Nanobody variants against a Pedobacter DUF3887 protein

The nanobody covers a surface of the DUF3887 domain-containing protein from Pedobacter where helices lie beside strands, mixing aromatic and aliphatic side chains with charged ones. All structures and outcomes here are computed, and none has been measured in an experiment.

Target sequence: MRVSLFLLFISFSNVVFAQDKVAEKTIQKFLIDFNSAKYDDIYGTFSSGFKLKMTKEETTKYLSKIHDMIDGFKSAEFKFMQDRNFYYLFSCKDKNINADFLCSINLDGKFDYLTFKRIGGSGNPPIVGKLKQ

Starting nanobody: QVQLVESGGGVVQPGRSLRLSCAASGFTSRIFIHGWYRQAPGKQRELVASINTLFDRINYADSVKGRFTISRDNSKNTMYLQMNSLKPEDTAVYYCATGLGFILDESDVDHWGQGTQVTVSS

The two are predicted to dock like this:
């Protein structure tokens, strides 16, 4: 009985489903910059650590190839977050095509990591961090 | 969408060579990175080698550097893994893998092959 009450309080109070306002701003700016082919501006939103992994030239080539496949994004739907790792479903401008977007966004609103997981597929995004504690 | 078929596995003696092939079909314009994973019995699957098709950037696991060479034939949408100086610890099922990311992290692999067995034993 005491254990059941303790578990109920922990389970109920620790679940966070709300969108992260910092990440939402970063994602909306990403969509605008991507659709306008402003890849240098996107690169400017990478953290110093991520810039060690990807050069500006590599970033431009990657994002331009993605853009060539889909002709831009019209919206982003937040799906899930765990420990500053974010899953978004991007709706493409072209014909019911979706893109699974996985990223990490720090508290300064910079990308520590990003990748497209699927484009035009029917698969679910990879899950699953635990929820925070 | 993308389909991957591995071939070239088999049983060989230590010190010998094998060449694995991975033929890709379907929407191959969605392959930005192409690689080989392997899984030995009782072990986690590990990246062996990868090639980024946008920049021809190649990565190898430390355990295979200098012995294995990844390459591709753009005209056939086929990736190869040349495995020289094979050791018993190279025994595993080898999987072709592709994705859309900058690096080939296992959780970000978009398509997997069925695997081909490589056995190195006397």
């Amino acid at each position: 009985m005491r254990v059941s009450l303790f578990l109920l309080f922990i389970s109920f109070s620790n679940v966070v489903f709300a969108q992260d306002k910092v990440a939402e701003k970063t994602i909306q700016k990403f969509l605008i910059d991507f659709n306008s082919a402003k890849y240098d501006d996107i690169y400017g939103t990478f953290s110093s650590g991520f810039k060690l992994k990807m050069t500006k030239e590599e970033t431009t080539k990657y994002l331009s190839k993605i853009h060539d496949m889909i002709d831009g994004f019209k919206s982003a739907e937040f799906k899930f977050m765990q420990d500053r790792n974010f899953y978004y479903l991007f709706s493409c401008k072209d014909k019911n095509i979706n893109a699974d977007f996985l990223c990490s966004i720090n508290l300064d609103g910079k990308f520590d990591y990003l990748t497209f997981k699927r484009i035009g597929g029917s698969g679910n995004p990879p899950i699953v961090g635990k929820l925070k504690q | 969408q993308v389909q991957l078929v591995e071939s070239g596995g088999g049983v060989v003696q230590p010190g010998r060579s094998l060449r694995l092939s991975c033929a890709a079909s379907g929407f191959t314009s969605r392959i930005f990175i192409h690689g080989w994973y392997r899984q030995a019995p009782g072990k986690q699957r590990e990246l062996v080698a990868s090639i980024n098709t946008l920049f021809d950037r190649i990565n190898y696991a430390d355990s295979v550097k200098g012995r294995f060479t990844i390459s591709r034939d753009n005209s056939k949408n086929t990736m190869y893994l040349q495995m020289n100086s094979l050791k018993p610890e190279d025994t595993a099922v080898y999987y072709c893998a592709t994705g859309l990311g900058f690096i080939l992290d296992e959780s970000d692999v978009d398509h997997w092959g069925q695997g081909t067995q490589v056995t190195v034993s006397s």

Numbering is sequential along each chain and follows no antibody scheme. Each candidate is made from, and compared with, the current lead, initially the starting nanobody.

What do F32E in CDR1 and D110E in CDR3 do together? F32 rests against the target's helical Y62, K65, I66 and M69, while D110 only grazes target K117 and R118.

Result: Predicted binding is reduced, and the current lead stays. The model finds no reliable placement for this candidate. A charge against a largely nonpolar patch is a plausible cause, though this pair does not separate the edits.

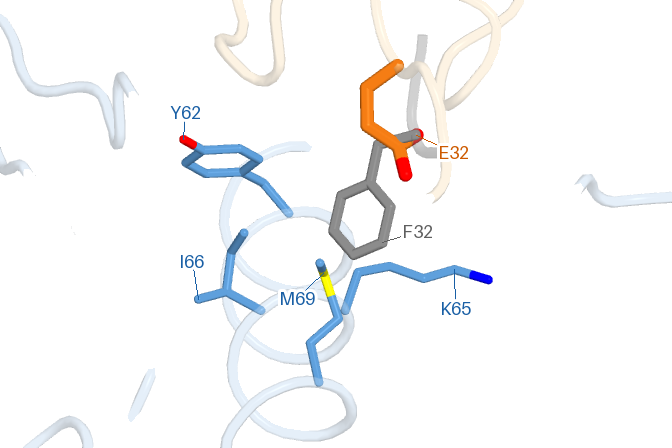
F32E is shown beside target Y62, K65, I66 and M69, with the old side chain gray, the new one orange and target residues blue. The close-ups each come from a single predicted structure, whose polar contacts are dashed; only those that persist from model to model count as bonds in the text.

How do the CDR3 edits D108H and V109L fare? D108 hydrogen bonds to target Y113, and V109 makes a backbone hydrogen bond with target K117.

Result: Predicted binding is essentially unchanged, and neither edit is kept. H108 retains the hydrogen bond and lies against target Y113 and T115, while L109 hardly reaches K117. Binder F55 and I103 gain contact with target M54, and binder F102 with target T59. These gains may offset the lost backbone bond.

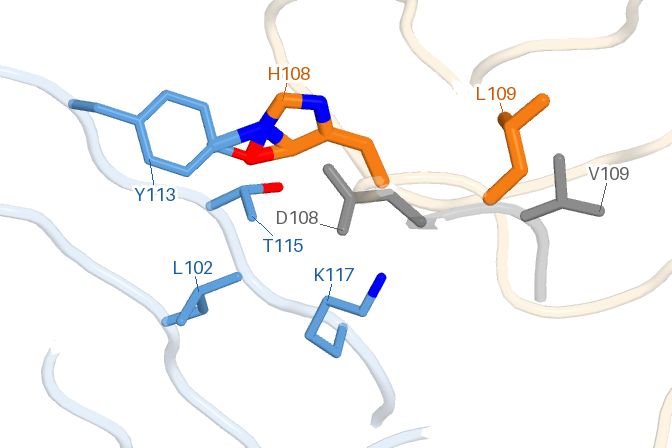
D108H and V109L are shown with target L102, Y113, T115 and K117.

What about R57Q in CDR2, where the arginine forms a salt bridge with target E58?

Result: The edit is expected to reduce affinity and is dropped. No dependable complex emerges. Glutamine can hydrogen bond but is neutral, so losing the charge pair probably matters.

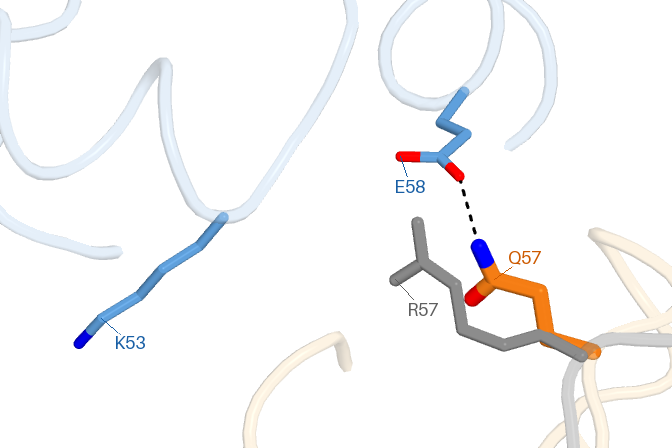
R57Q is shown near target K53 and E58.

What follows from F102A, which removes a CDR3 ring that touches target F50 and M54?

Result: By the model, binding is about as likely as before, so the current lead stands. A102 touches target M54 and Y62, binder I103 reaches target K53, and binder D110 forms a salt bridge with target K117. The loop seems able to compensate for the missing ring.

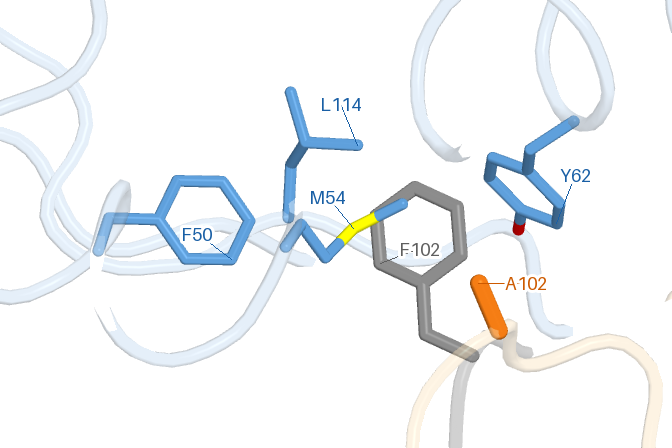
F102A is shown among target F50, M54, Y62 and L114.

What does F32E do alone, replacing the CDR1 ring that meets target Y62, K65, I66 and M69?

Result: This candidate is less likely to bind, by the model, and is set aside. Its placement is uncertain. Glutamate here is enough to do harm, probably because a carboxylate is costly to strip of water beside isoleucine and methionine.

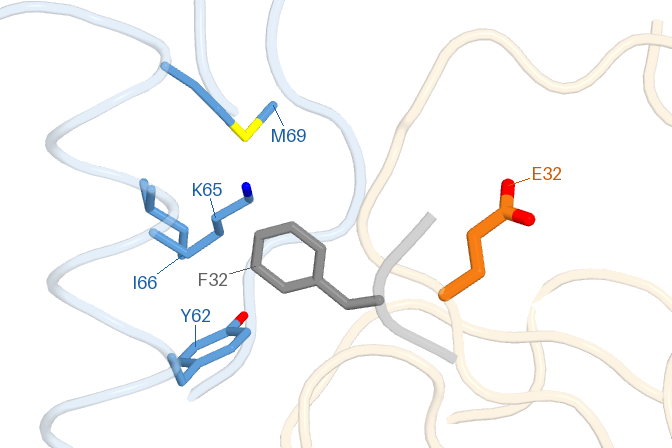
F32E is shown against target Y62, K65, I66 and M69.

How does L100F in CDR3 compare? L100 makes a backbone hydrogen bond with target Y62 and nestles against target M69, R118 and I119.

Result: Predicted binding is reduced, so leucine stays. The model cannot settle on a bound arrangement. Both residues are hydrophobic, which suggests that the rigid ring is a poor shape for this space between helix and strand.

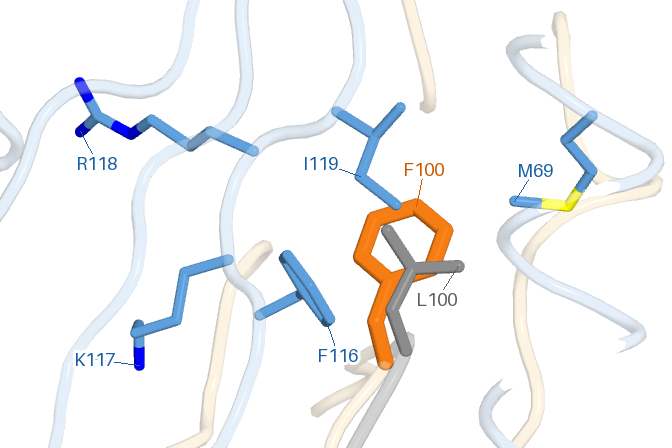
L100F is shown with target M69, F116, K117, R118 and I119.

What happens with G101Y, at a CDR3 glycine that lightly brushes target Y62, T115 and F116?

Result: Affinity is expected to fall, and the edit is left behind. There is no trustworthy structure to inspect. Tyrosine may crowd the interface, or the loop may need backbone angles that glycine adopts more easily.

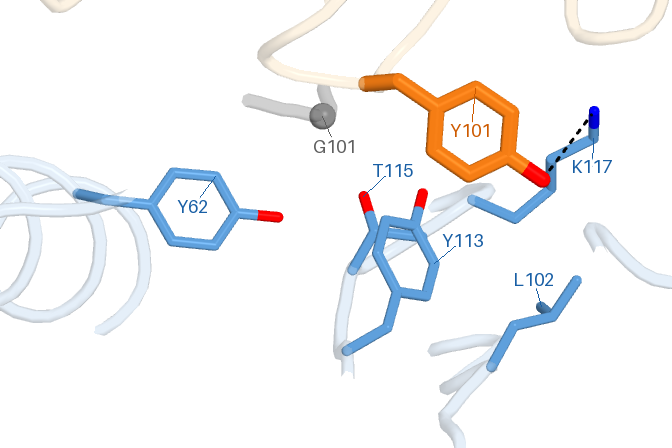
G101Y is shown with target Y62, L102, Y113, T115 and K117.

How do S107E and D110Q work together in CDR3? S107 has a backbone hydrogen bond with target K117, and D110 sits at the fringe of target K117 and R118.

Result: The pair reduces predicted binding and is not kept. New contacts cannot be assigned with confidence. Moving a negative charge along the loop might disturb its backbone pairing with the strand, but neither edit can be blamed alone.

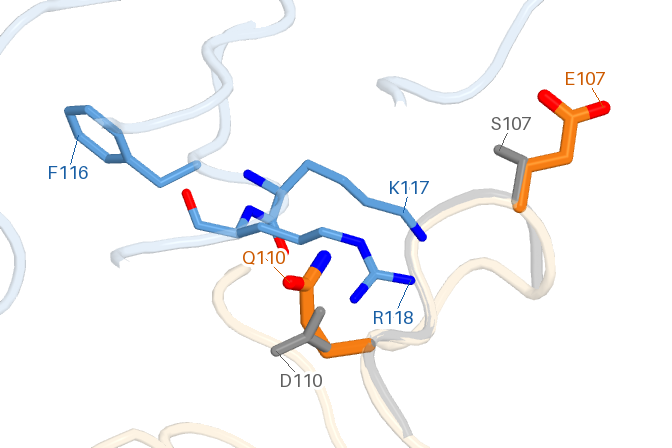
S107E and D110Q, laid onto the earlier design's pose, are shown with target F116, K117 and R118.

What is the effect of L54Y in CDR2, where leucine leans on target Y62 and K65?

Result: The model rates binding as less likely, and the current lead holds. The candidate has no well-defined position on the target. A larger ring with a polar tip may fit this helical surface less well than leucine.

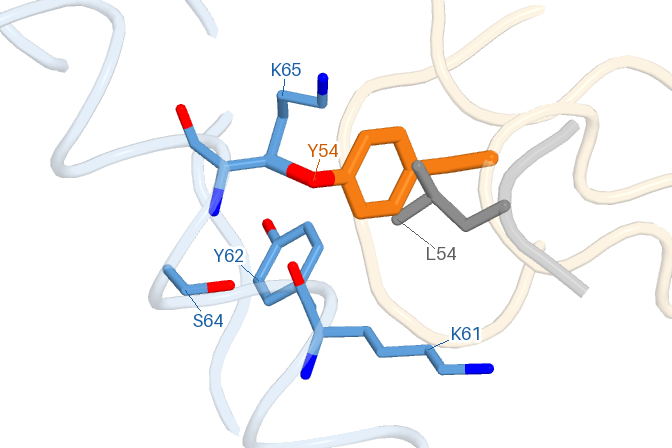
L54Y is shown beside target K61, Y62, S64 and K65.

And L54V in CDR2 with F102V in CDR3? L54 contacts target Y62 and K65, while F102 contacts target F50 and M54.

Result: Predicted binding is reduced, and both edits are dropped. The modelled complex is unreliable. Since binder position 102 tolerates alanine, suspicion falls on valine's shorter reach at 54, although the pair does not establish this.

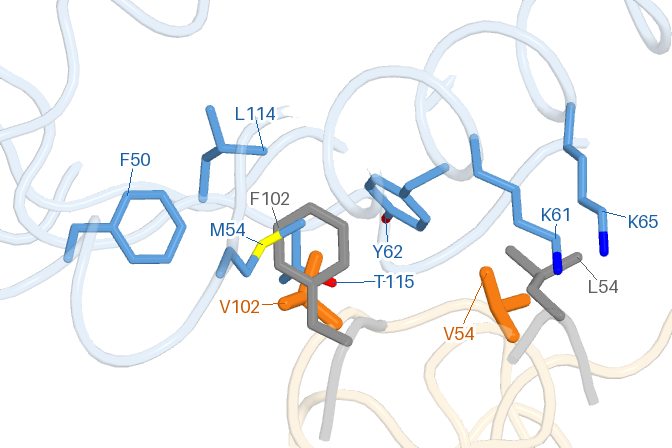
F102V and L54V are shown with target F50, M54, K61, Y62, K65, L114 and T115.

What if F102P puts proline in place of the CDR3 ring beside target F50 and M54?

Result: Expected affinity stays about level, and phenylalanine is retained. P102 meets target M54, Y62 and T115. Binder I103 gains target K53 and M54, and binder D110 gains target K117. As with alanine, neighbouring residues appear to make up for the ring.

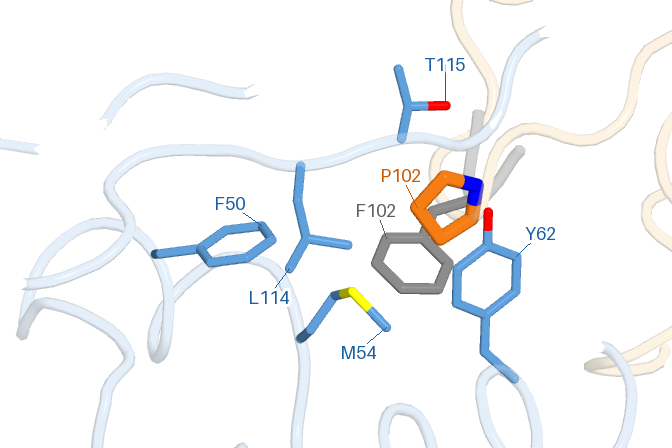
F102P is shown among target F50, M54, Y62, L114 and T115.

What comes of D105R, a charge reversal at a CDR3 residue with no consistent target contact?

Result: Predicted binding is improved, and this candidate becomes the current lead. R105 lies against target Y113, and binder D108 gains contact with target T115. Arginine's long chain and flat, positive tip suit an aromatic neighbour, which may explain the gain.

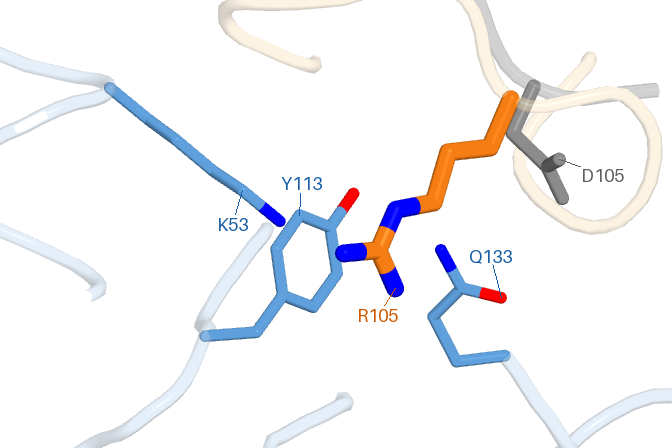
D105R is shown near target K53, Y113 and Q133.

With R105 in place, how does F32E fare? The CDR1 phenylalanine still covers target Y62, K65, I66 and M69.

Result: Predicted binding is greatly reduced, and the edit is discarded. No convincing bound structure appears. The added CDR3 contact evidently cannot offset the likely cost of a carboxylate on this patch.

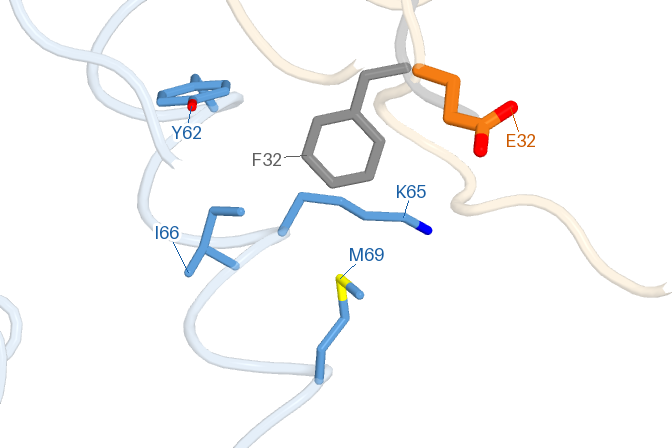
F32E, laid onto the earlier design's pose, is shown with target Y62, K65, I66 and M69.

What does I103F do, at a CDR3 isoleucine that touches target Y113?

Result: The edit is expected to enhance affinity greatly, and it joins D105R in the current lead. F103 keeps Y113 and also reaches target K53 and M54. Binder L100 gains target K117, while binder F102 trades target F50 for E58. The broad ring probably helps by bridging the strand and the helical side of the site.

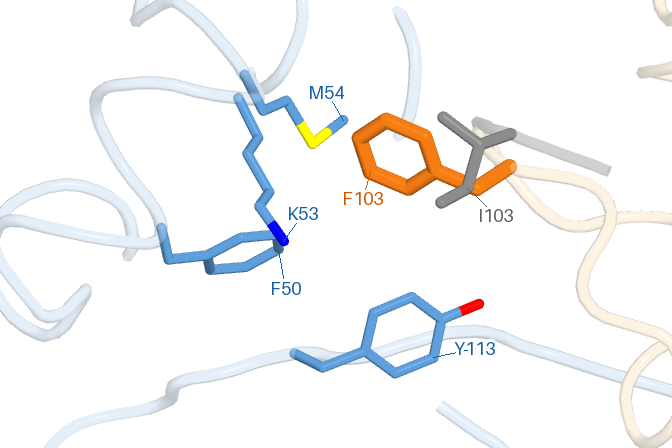
I103F is shown with target F50, K53, M54 and Y113.

How do F32V in CDR1 and F55V in CDR2 compare with the current lead? F32 contacts target Y62, K65, I66 and M69, and F55 lies along target E57, E58 and K61.

Result: This candidate is more likely to bind, by the model, and both edits enter the current lead. V32 touches only target Y62, V55 keeps target E58 and K61, and binder R105 loses a contact with target Q133. These losses do not explain the gain, and neither edit earns the credit alone. Tolerance of valine at 32 does suggest that glutamate's problem is its charge more than its size.

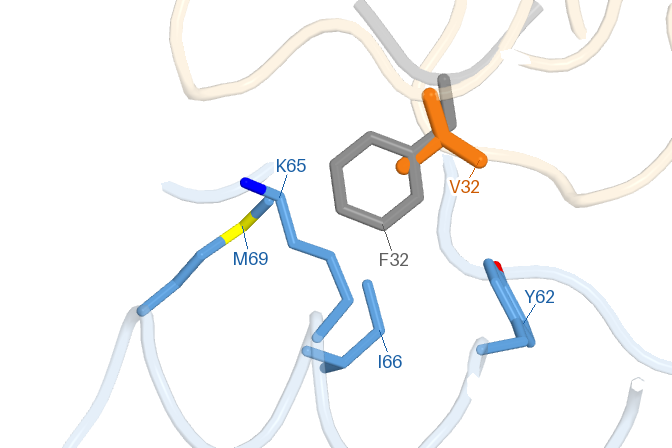
F32V is shown beside target Y62, K65, I66 and M69.

What about R30H in CDR1? R30 rests on target M69 and hydrogen bonds to the backbone of target I119.

Result: Predicted binding is about unchanged, so arginine stays. H30 makes both interactions, while binder L100 loses contact with target R118. Hydrogen bonding and packing may matter more here than a full positive charge.

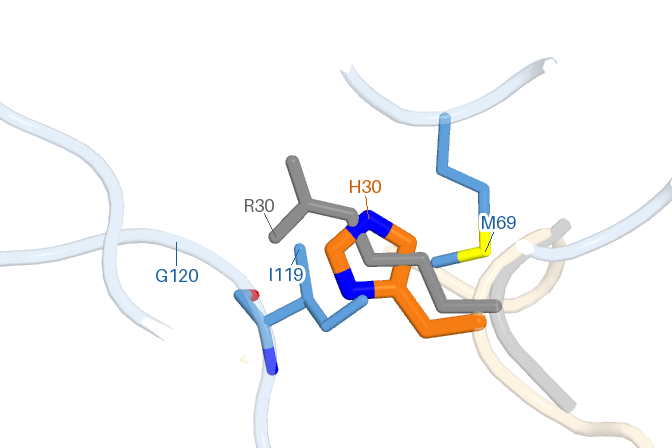
R30H is shown with target M69, I119 and G120.

The best design overall carries F32V, F55V, I103F and D105R. Its predicted binding is greatly improved over the start, and its interface is modelled with confidence.

Final nanobody: QVQLVESGGGVVQPGRSLRLSCAASGFTSRIVIHGWYRQAPGKQRELVASINTLVDRINYADSVKGRFTISRDNSKNTMYLQMNSLKPEDTAVYYCATGLGFFLRESDVDHWGQGTQVTVSS

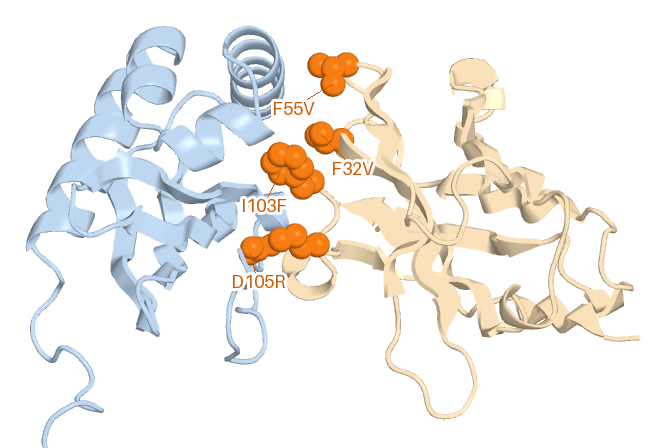
The whole final complex is shown with the target pale blue, the binder pale orange and the side chains that differ from the start as orange spheres.

What does this target want from a binder? In CDR3, the predictions favor an aromatic ring at 103 spanning target K53, M54 and Y113, with arginine at 105 also against Y113. They favor keeping leucine at 100 between helix and strand, and glycine at 101. Binder S107 and D108 supply hydrogen bonds to target K117 and Y113, respectively.

Along the target's helical surface, the predictions favor leucine at binder position 54, arginine at 57 to pair with target E58, and a nonpolar residue at 32, with valines at 32 and 55 preferred as a pair. Binder positions 30 and 102 are more forgiving. The edits to avoid are glutamate at 32, glutamine at 57, tyrosine at 54 or 101, phenylalanine at 100, and the pairs S107E with D110Q and L54V with F102V.